User: The target is the FAD-binding FR-type domain of the ferric vulnibactin reductase VuuB from Vibrio vulnificus: VYPMLLDFVRKETISKNLLRVTLTGEDLIGFPEDQNGSHIKVFFPNQASGILQLPVREGDNVIWPEHKPVPRAYSVRQYRAAVNELDIDFVTHGEETPGGGWALKADIGSQIGLIGPAGPDPLI

The starting design is a 91-residue minibinder: SLSPAERLFRFLPPLVHARSAEDAEKYLRFVVNKIHRSARAAGSSGREERAFDELLRQAPGYAEEWGRASSEAERIALVQRIKDDVIRLFQ

Folding the sequences together gives this model.
């Protein structure tokens, strides 16, 4: 599936401006382990509507939805296959940013899209 | 495609690490409702509808058991019992 649709499970304050968010989802099953630090792209809800719709790949083309999501780069903190959980750390600077702001407001029912892992910047 | 029971199985493990009994209940209700909506759209049977209703009725009790658990192992055992209940209800 491209991209994966993930559901919020819980969050933990790690430090003043750092939230660890735990996500799950059927699309996450099979996510590779040992990906700590690997690059991912996270899609957040449309800023104007608050609605999350995800792009679809059709052949070589990407079809963008009416409610365009906001993509931002993140890193995998940890994936735990035994319980199908993915942790992502969010740096926060107020509620109005697409990523940190989402994390500050997130609760059960919140969702994001995710593409990856792409690995830590392969030299090839 | 996966049956409603199989889908429920895939969403239950995160209950083990909920932050509180309240969050455990909220998460369980969210998951049951999410899968219920999908099953209804696909034409769920009367038995399936009753099974979803029963899981929602049991959610507060599961949350109480979660809160009374004193260890991760006890919470894992609770998740296994919920899985067993799901099997029974959807048979």
């Amino acid at each position: 599936v491209y991209p994966m649709l993930l559901d919020f499970v819980r969050k933990e304050t790690i430090s003043k401006n750092l939230l660890r968010v735990t996500l799950t989802g059927e699309d996450l099953i099979g996510f590779p382990e040992d990906q700590n630090g690997s690059h991912i792209k996270v899609f957040f809800p449309n800023q104007a509507s608050g609605i999350l719709q995800l792009p679809v790949r059709e052949g070589d083309n990407v079809i963008w939805p009416e409610h365009k999501p906001v993509p931002r780069a993140y890193s995998v903190r940890q994936y735990r296959a035994a319980v199908n959980e993915l942790d992502i750390d969010f740096v926060t600077h107020g509620e109005e940013t697409p990523g940190g702001g989402w994390a500050l407001k997130a609760d059960i029912g919140s969702q994001i899209g995710l593409i990856g892992p792409a690995g830590p910047d392969p030299l090839i | 495609s996966l049956s409603p029971a199989e889908r429920l199985f895939r969403f239950l493990p995160p209950l083990v690490h909920a932050r509180s009994a309240e969050d455990a209940e909220k998460y369980l209700r969210f998951v049951v409702n999410k899968i219920h909506r999908s099953a209804r759209a696909a034409g769920s049977s009367g038995r399936e509808e009753r099974a979803f209703d029963e899981l929602l009725r049991q959610a507060p009790g599961y949350a109480e058991e979660w809160g009374r658990a004193s260890s991760e192992a006890e919470r894992i055992a609770l998740v296994q019992r919920i899985k067993d209940d799901v099997i029974r209800l959807f048979q």

How does it sit on the target?

Advisor: On binder helix 1, R7 forms a salt bridge with target E26, while R10, F11, P13, P14 and H17 lie against the target's surface. Binder R19 reaches a target strand from the following loop. On helix 2, K26 and K34 pair with target D107 and D7, with F30 packed between them. The structures are computed, and every effect on binding is a model's judgment of the interface, not a measurement.

User: Binder K26 pairs with target D107 and rests against I108. Is binding lost with K26E?

Advisor: Yes, predicted binding declines sharply, and the binder has no reliable placement. Glutamate probably turns an attraction to D107 into repulsion.

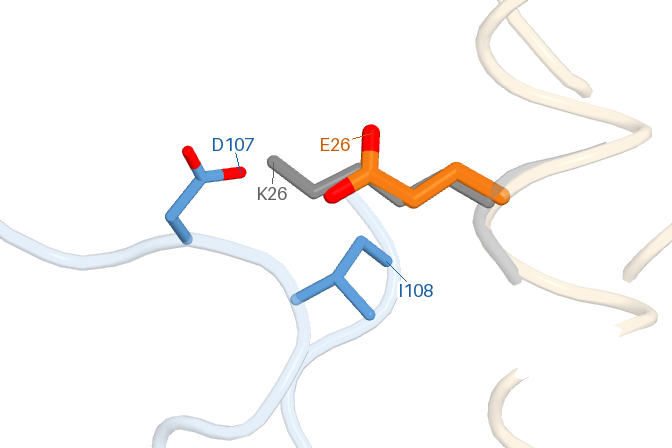
K26E beside target D107 and I108, with the old side chain gray, the new one orange and target residues blue. In every panel, a dashed line is a polar contact in that particular model; only those that persist from model to model count as bonds in the text.

User: Quick question: does K26S, at that same salt bridge, make it bind better?

Advisor: No, it is predicted to bind far worse, again without a convincing pose. Since neutral serine also fails, lysine's charge and reach seem to matter.

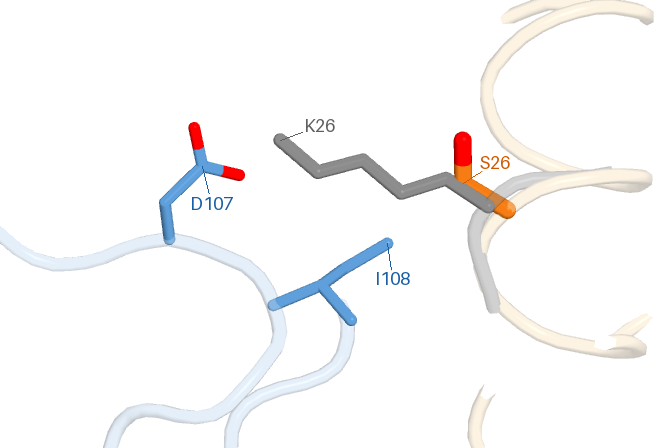
K26S beside target D107 and I108.

User: Binder F30 lies against target D7, I108 and G109. Does binding get worse or better with F30S?

Advisor: Much worse, the prediction says. The pose becomes uncertain, probably because serine is too small and polar to cover the patch beneath the ring.

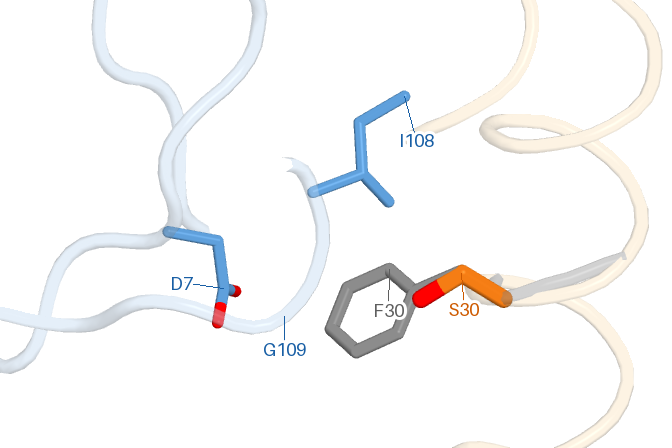
F30S laid onto the earlier design's pose, with target D7, I108 and G109.

User: Binder F11 touches target T24, G25 and E26. What happens to binding if I introduce F11L?

Advisor: Predicted binding increases greatly, making this the running best. Leucine keeps G25 and E26 but gives up T24. The bulky ring may fit poorly here, so touching more residues need not mean fitting better.

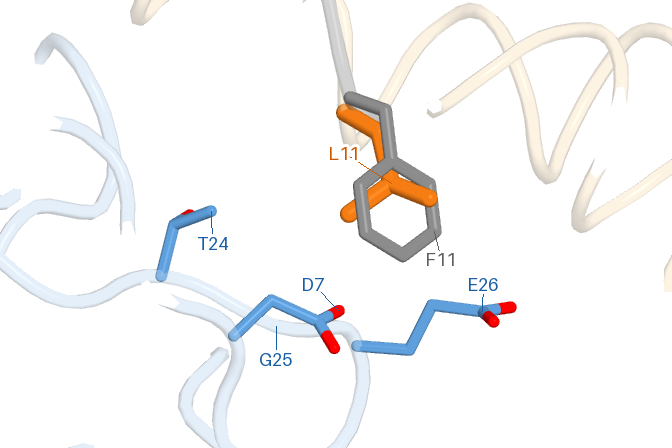
F11L near target D7, T24, G25 and E26.

User: Binder P14 sits against target V9, T24 and E85. State how P14T alters the interaction.

Advisor: The modelled strength is essentially unaltered, so proline stays. Threonine and binder H17 both hydrogen-bond to target E85, but H17 loses its backbone bond to target R10. The gains and losses may cancel.

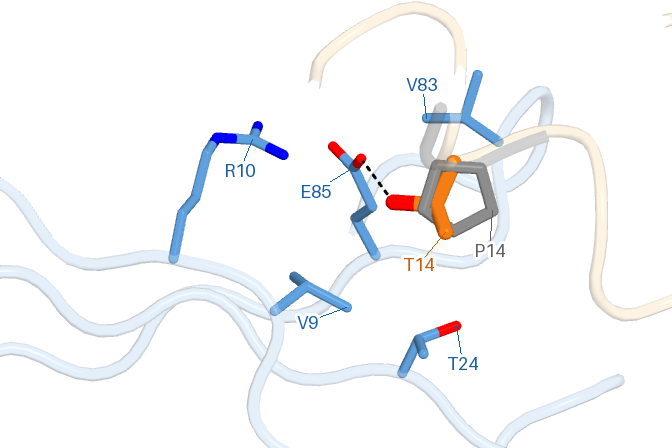
P14T among target V9, R10, T24, V83 and E85.

User: Binder R10 leans on target I29. Is binding preserved with R10M?

Advisor: No, it is greatly reduced in the prediction. Methionine still touches I29, so the contacts don't explain the drop.

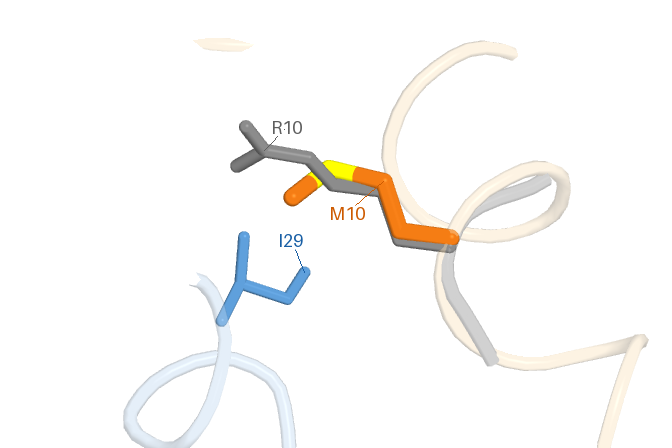
R10M beside target I29.

User: Binder A41, on helix 2, has no lasting contact with the target. Is binding lost with A41E?

Advisor: No, predicted binding is preserved, though the mutation isn't carried forward. Glutamate doesn't engage the target either, which probably explains the tolerance.

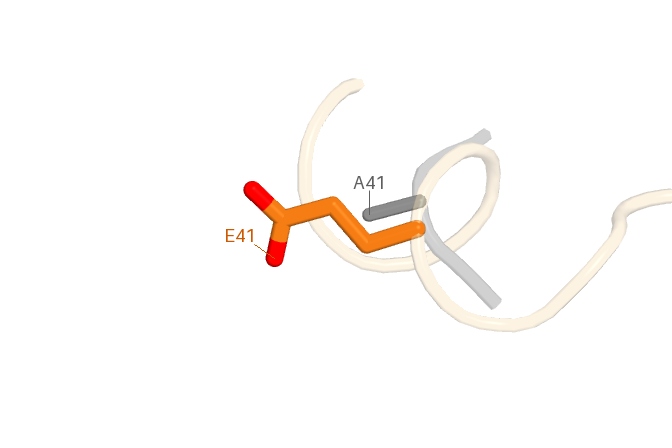
A41E, with no target residue close enough to draw.

User: Binder R7 makes the salt bridge to target E26. Does R7T improve binding?

Advisor: No, it is expected to bind far worse. Threonine touches E26 but cannot pair with its charge, and the bridge from binder K26 to target D107 also disappears. Both losses plausibly contribute.

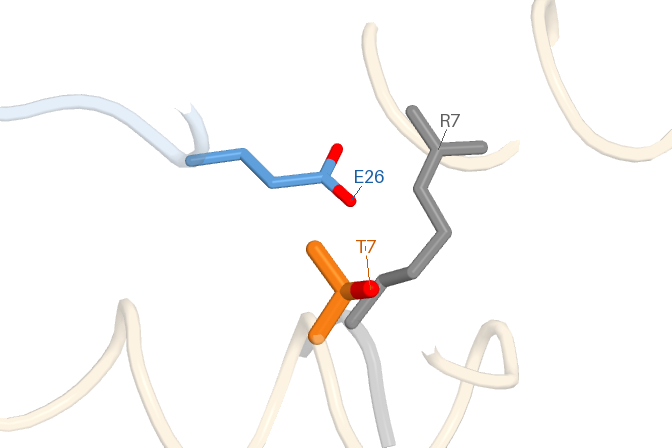
R7T beside target E26.

User: Binder K34 pairs with D7 on a target strand. Is binding worse or better with K34I?

Advisor: Far worse, by the model's estimate. Isoleucine only grazes D7, and a hydrocarbon probably cannot replace lysine's attraction to the carboxylate. Binder D23 also sits near the like-charged target D107.

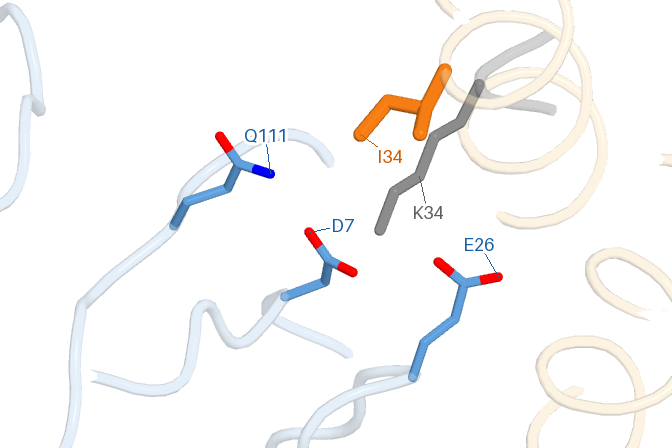
K34I with target D7, E26 and Q111.

User: Suppose I introduce R7N, replacing the arginine paired with target E26. What happens?

Advisor: Predicted binding decreases steeply, with no dependable pose. Asparagine, like threonine, is short and neutral, suggesting that polarity alone is not enough here.

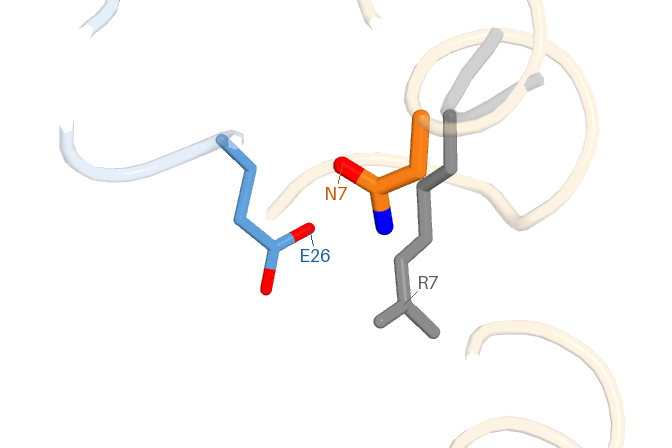
R7N beside target E26.

User: In the running best, Y27 on binder helix 2 contacts target T24. State how Y27L alters the interaction.

Advisor: The modelled interaction is diminished. Leucine merely brushes target F8, V9 and I108, while binder H17 loses its contacts and K26 its salt bridge. Tyrosine's reach may help keep both helices seated.

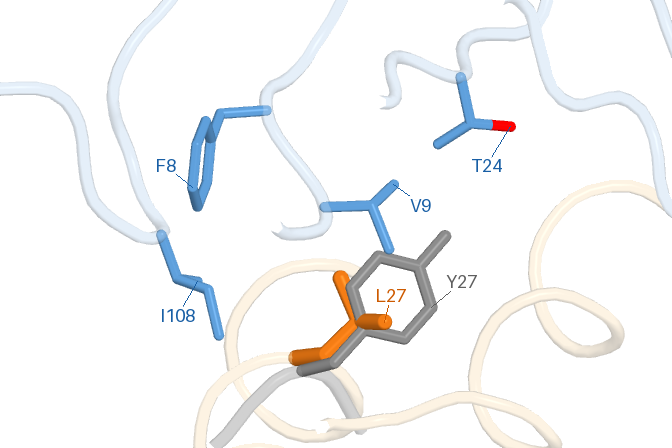
Y27L among target F8, V9, T24 and I108.

User: Binder R19 lies against target R10 and hydrogen-bonds to the backbone of target K11. Is binding preserved with R19Q?

Advisor: Preserved and improved, in the prediction, so R19Q joins F11L in the running best. Glutamine keeps both contacts, although binder P14 slips off target V9. Removing a positive charge beside two basic target residues probably eases repulsion.

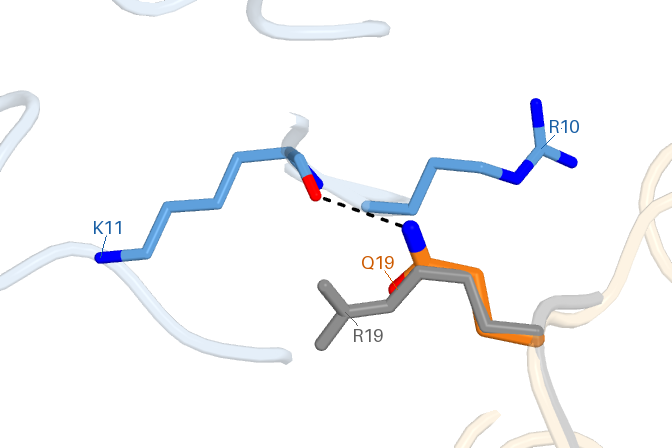
R19Q beside target R10 and K11.

User: Binder F9, on helix 1, makes no consistent target contact. Is binding lost with F9V?

Advisor: No, predicted binding improves, and the running best takes on F9V. Valine doesn't engage the target either, but binder P14 regains target V9. The effect may be indirect, through how helix 1 settles.

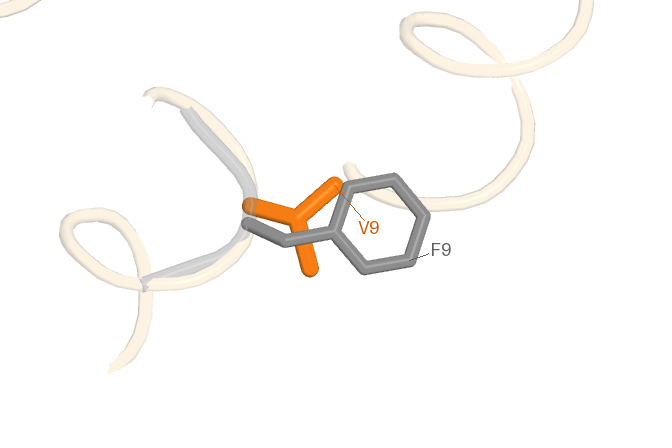
F9V, with no target residue near enough to show.

User: A18, in the binder's loop, just grazes target R10. Does A18L make it bind better?

Advisor: No, computed binding stays about the same, and alanine remains. Leucine only skims target V9, so its extra bulk apparently finds little to grip.

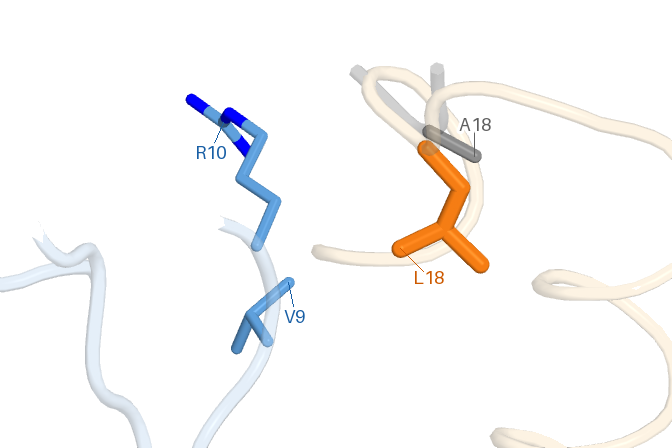
A18L near target V9 and R10.

User: Binder L11 rests on target G25 and E26. Does binding get worse or better with L11Q?

Advisor: Most likely neither, according to the model, so leucine stays. Glutamine touches E26 and hydrogen-bonds to it. This trial suggests that avoiding the bulky ring matters more here than being hydrophobic.

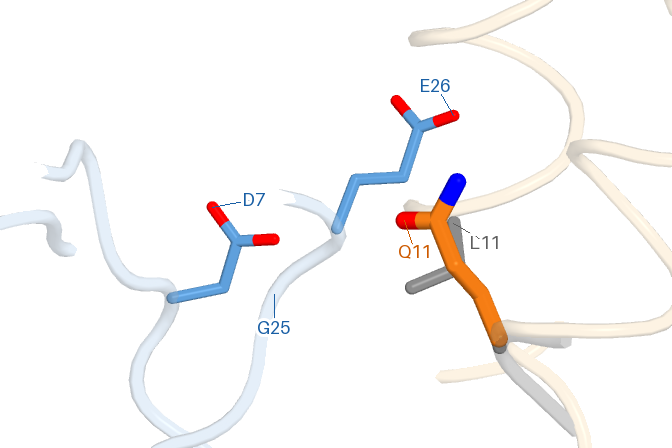
L11Q near target D7, G25 and E26.

User: Binder P14 now touches target V9, T24 and E85, with a backbone hydrogen bond to target R10. What happens if I introduce P14N?

Advisor: Predicted binding decreases sharply. Asparagine hydrogen-bonds to target T24, E85 and the V83 backbone, but binder H17 loses both target R10 and V83. With threonine, H17 keeps V83, so asparagine's new bonds may come at the cost of the helix's fit.

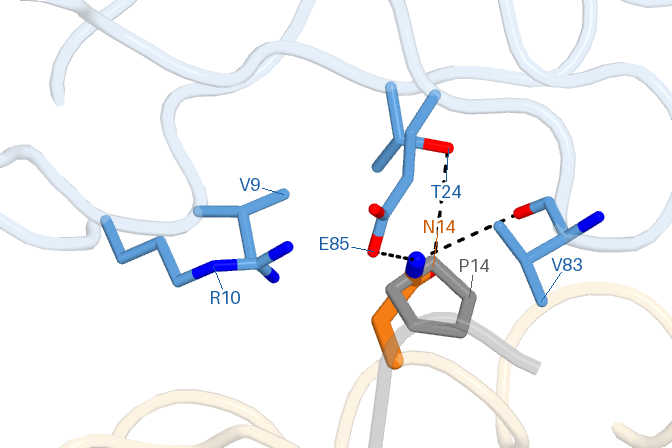
P14N among target V9, R10, T24, V83 and E85.

User: Binder P13 meets V83 in a target loop. State how P13Y alters the interaction.

Advisor: It is predicted to weaken. Tyrosine still meets V83, but binder P14 loses target E85, and binder H17 loses target R10 and V83. The large ring probably displaces its neighbors.

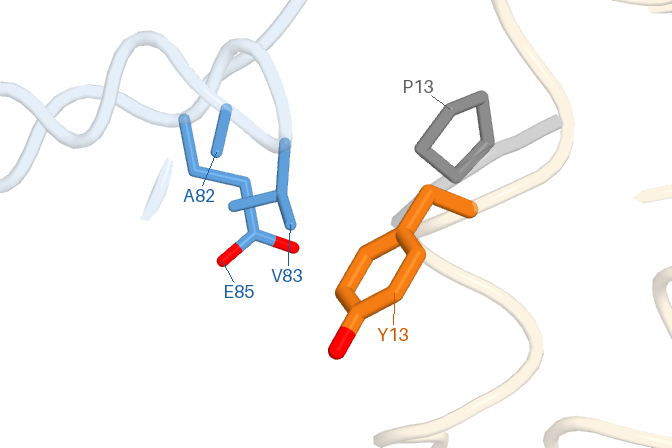
P13Y near target A82, V83 and E85.

User: Which design is best overall?

Advisor: The one combining F9V, F11L and R19Q, which has a confidently modelled interface and is predicted to bind far better than the start: SLSPAERLVRLLPPLVHAQSAEDAEKYLRFVVNKIHRSARAAGSSGREERAFDELLRQAPGYAEEWGRASSEAERIALVQRIKDDVIRLFQ

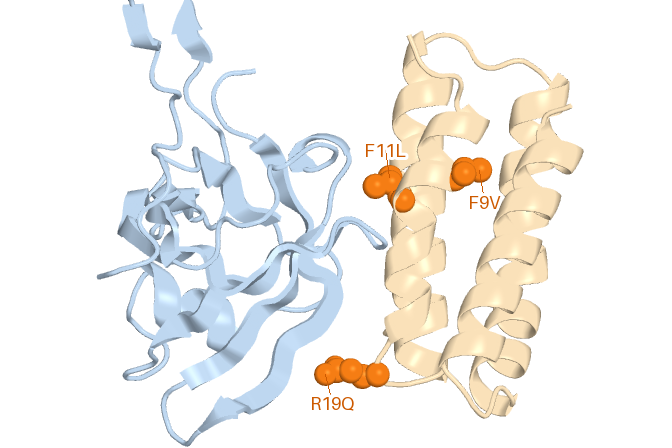
The whole final complex, with the target pale blue, the binder pale orange and side chains that differ from the start as orange spheres.

User: What does this target want from a binder?

Advisor: The predictions favor long, positive side chains at binder R7, K26 and K34, facing target E26, D107 and D7. They also favor arginine over methionine at binder position 10, for unclear reasons. Beside target R10 and K11, however, neutral Q19 does better than arginine.

For packing, they favor the binder's aromatic F30 and Y27, compact P13, and proline or threonine at 14, with H17 seated against target V83. Leucine or glutamine suits binder position 11, and valine at 9 seems to help indirectly. They disfavor removing or reversing the salt-bridge charges, shrinking those aromatic residues, placing rings like phenylalanine at 11 or tyrosine at 13, and using asparagine at 14, despite its added hydrogen bonds.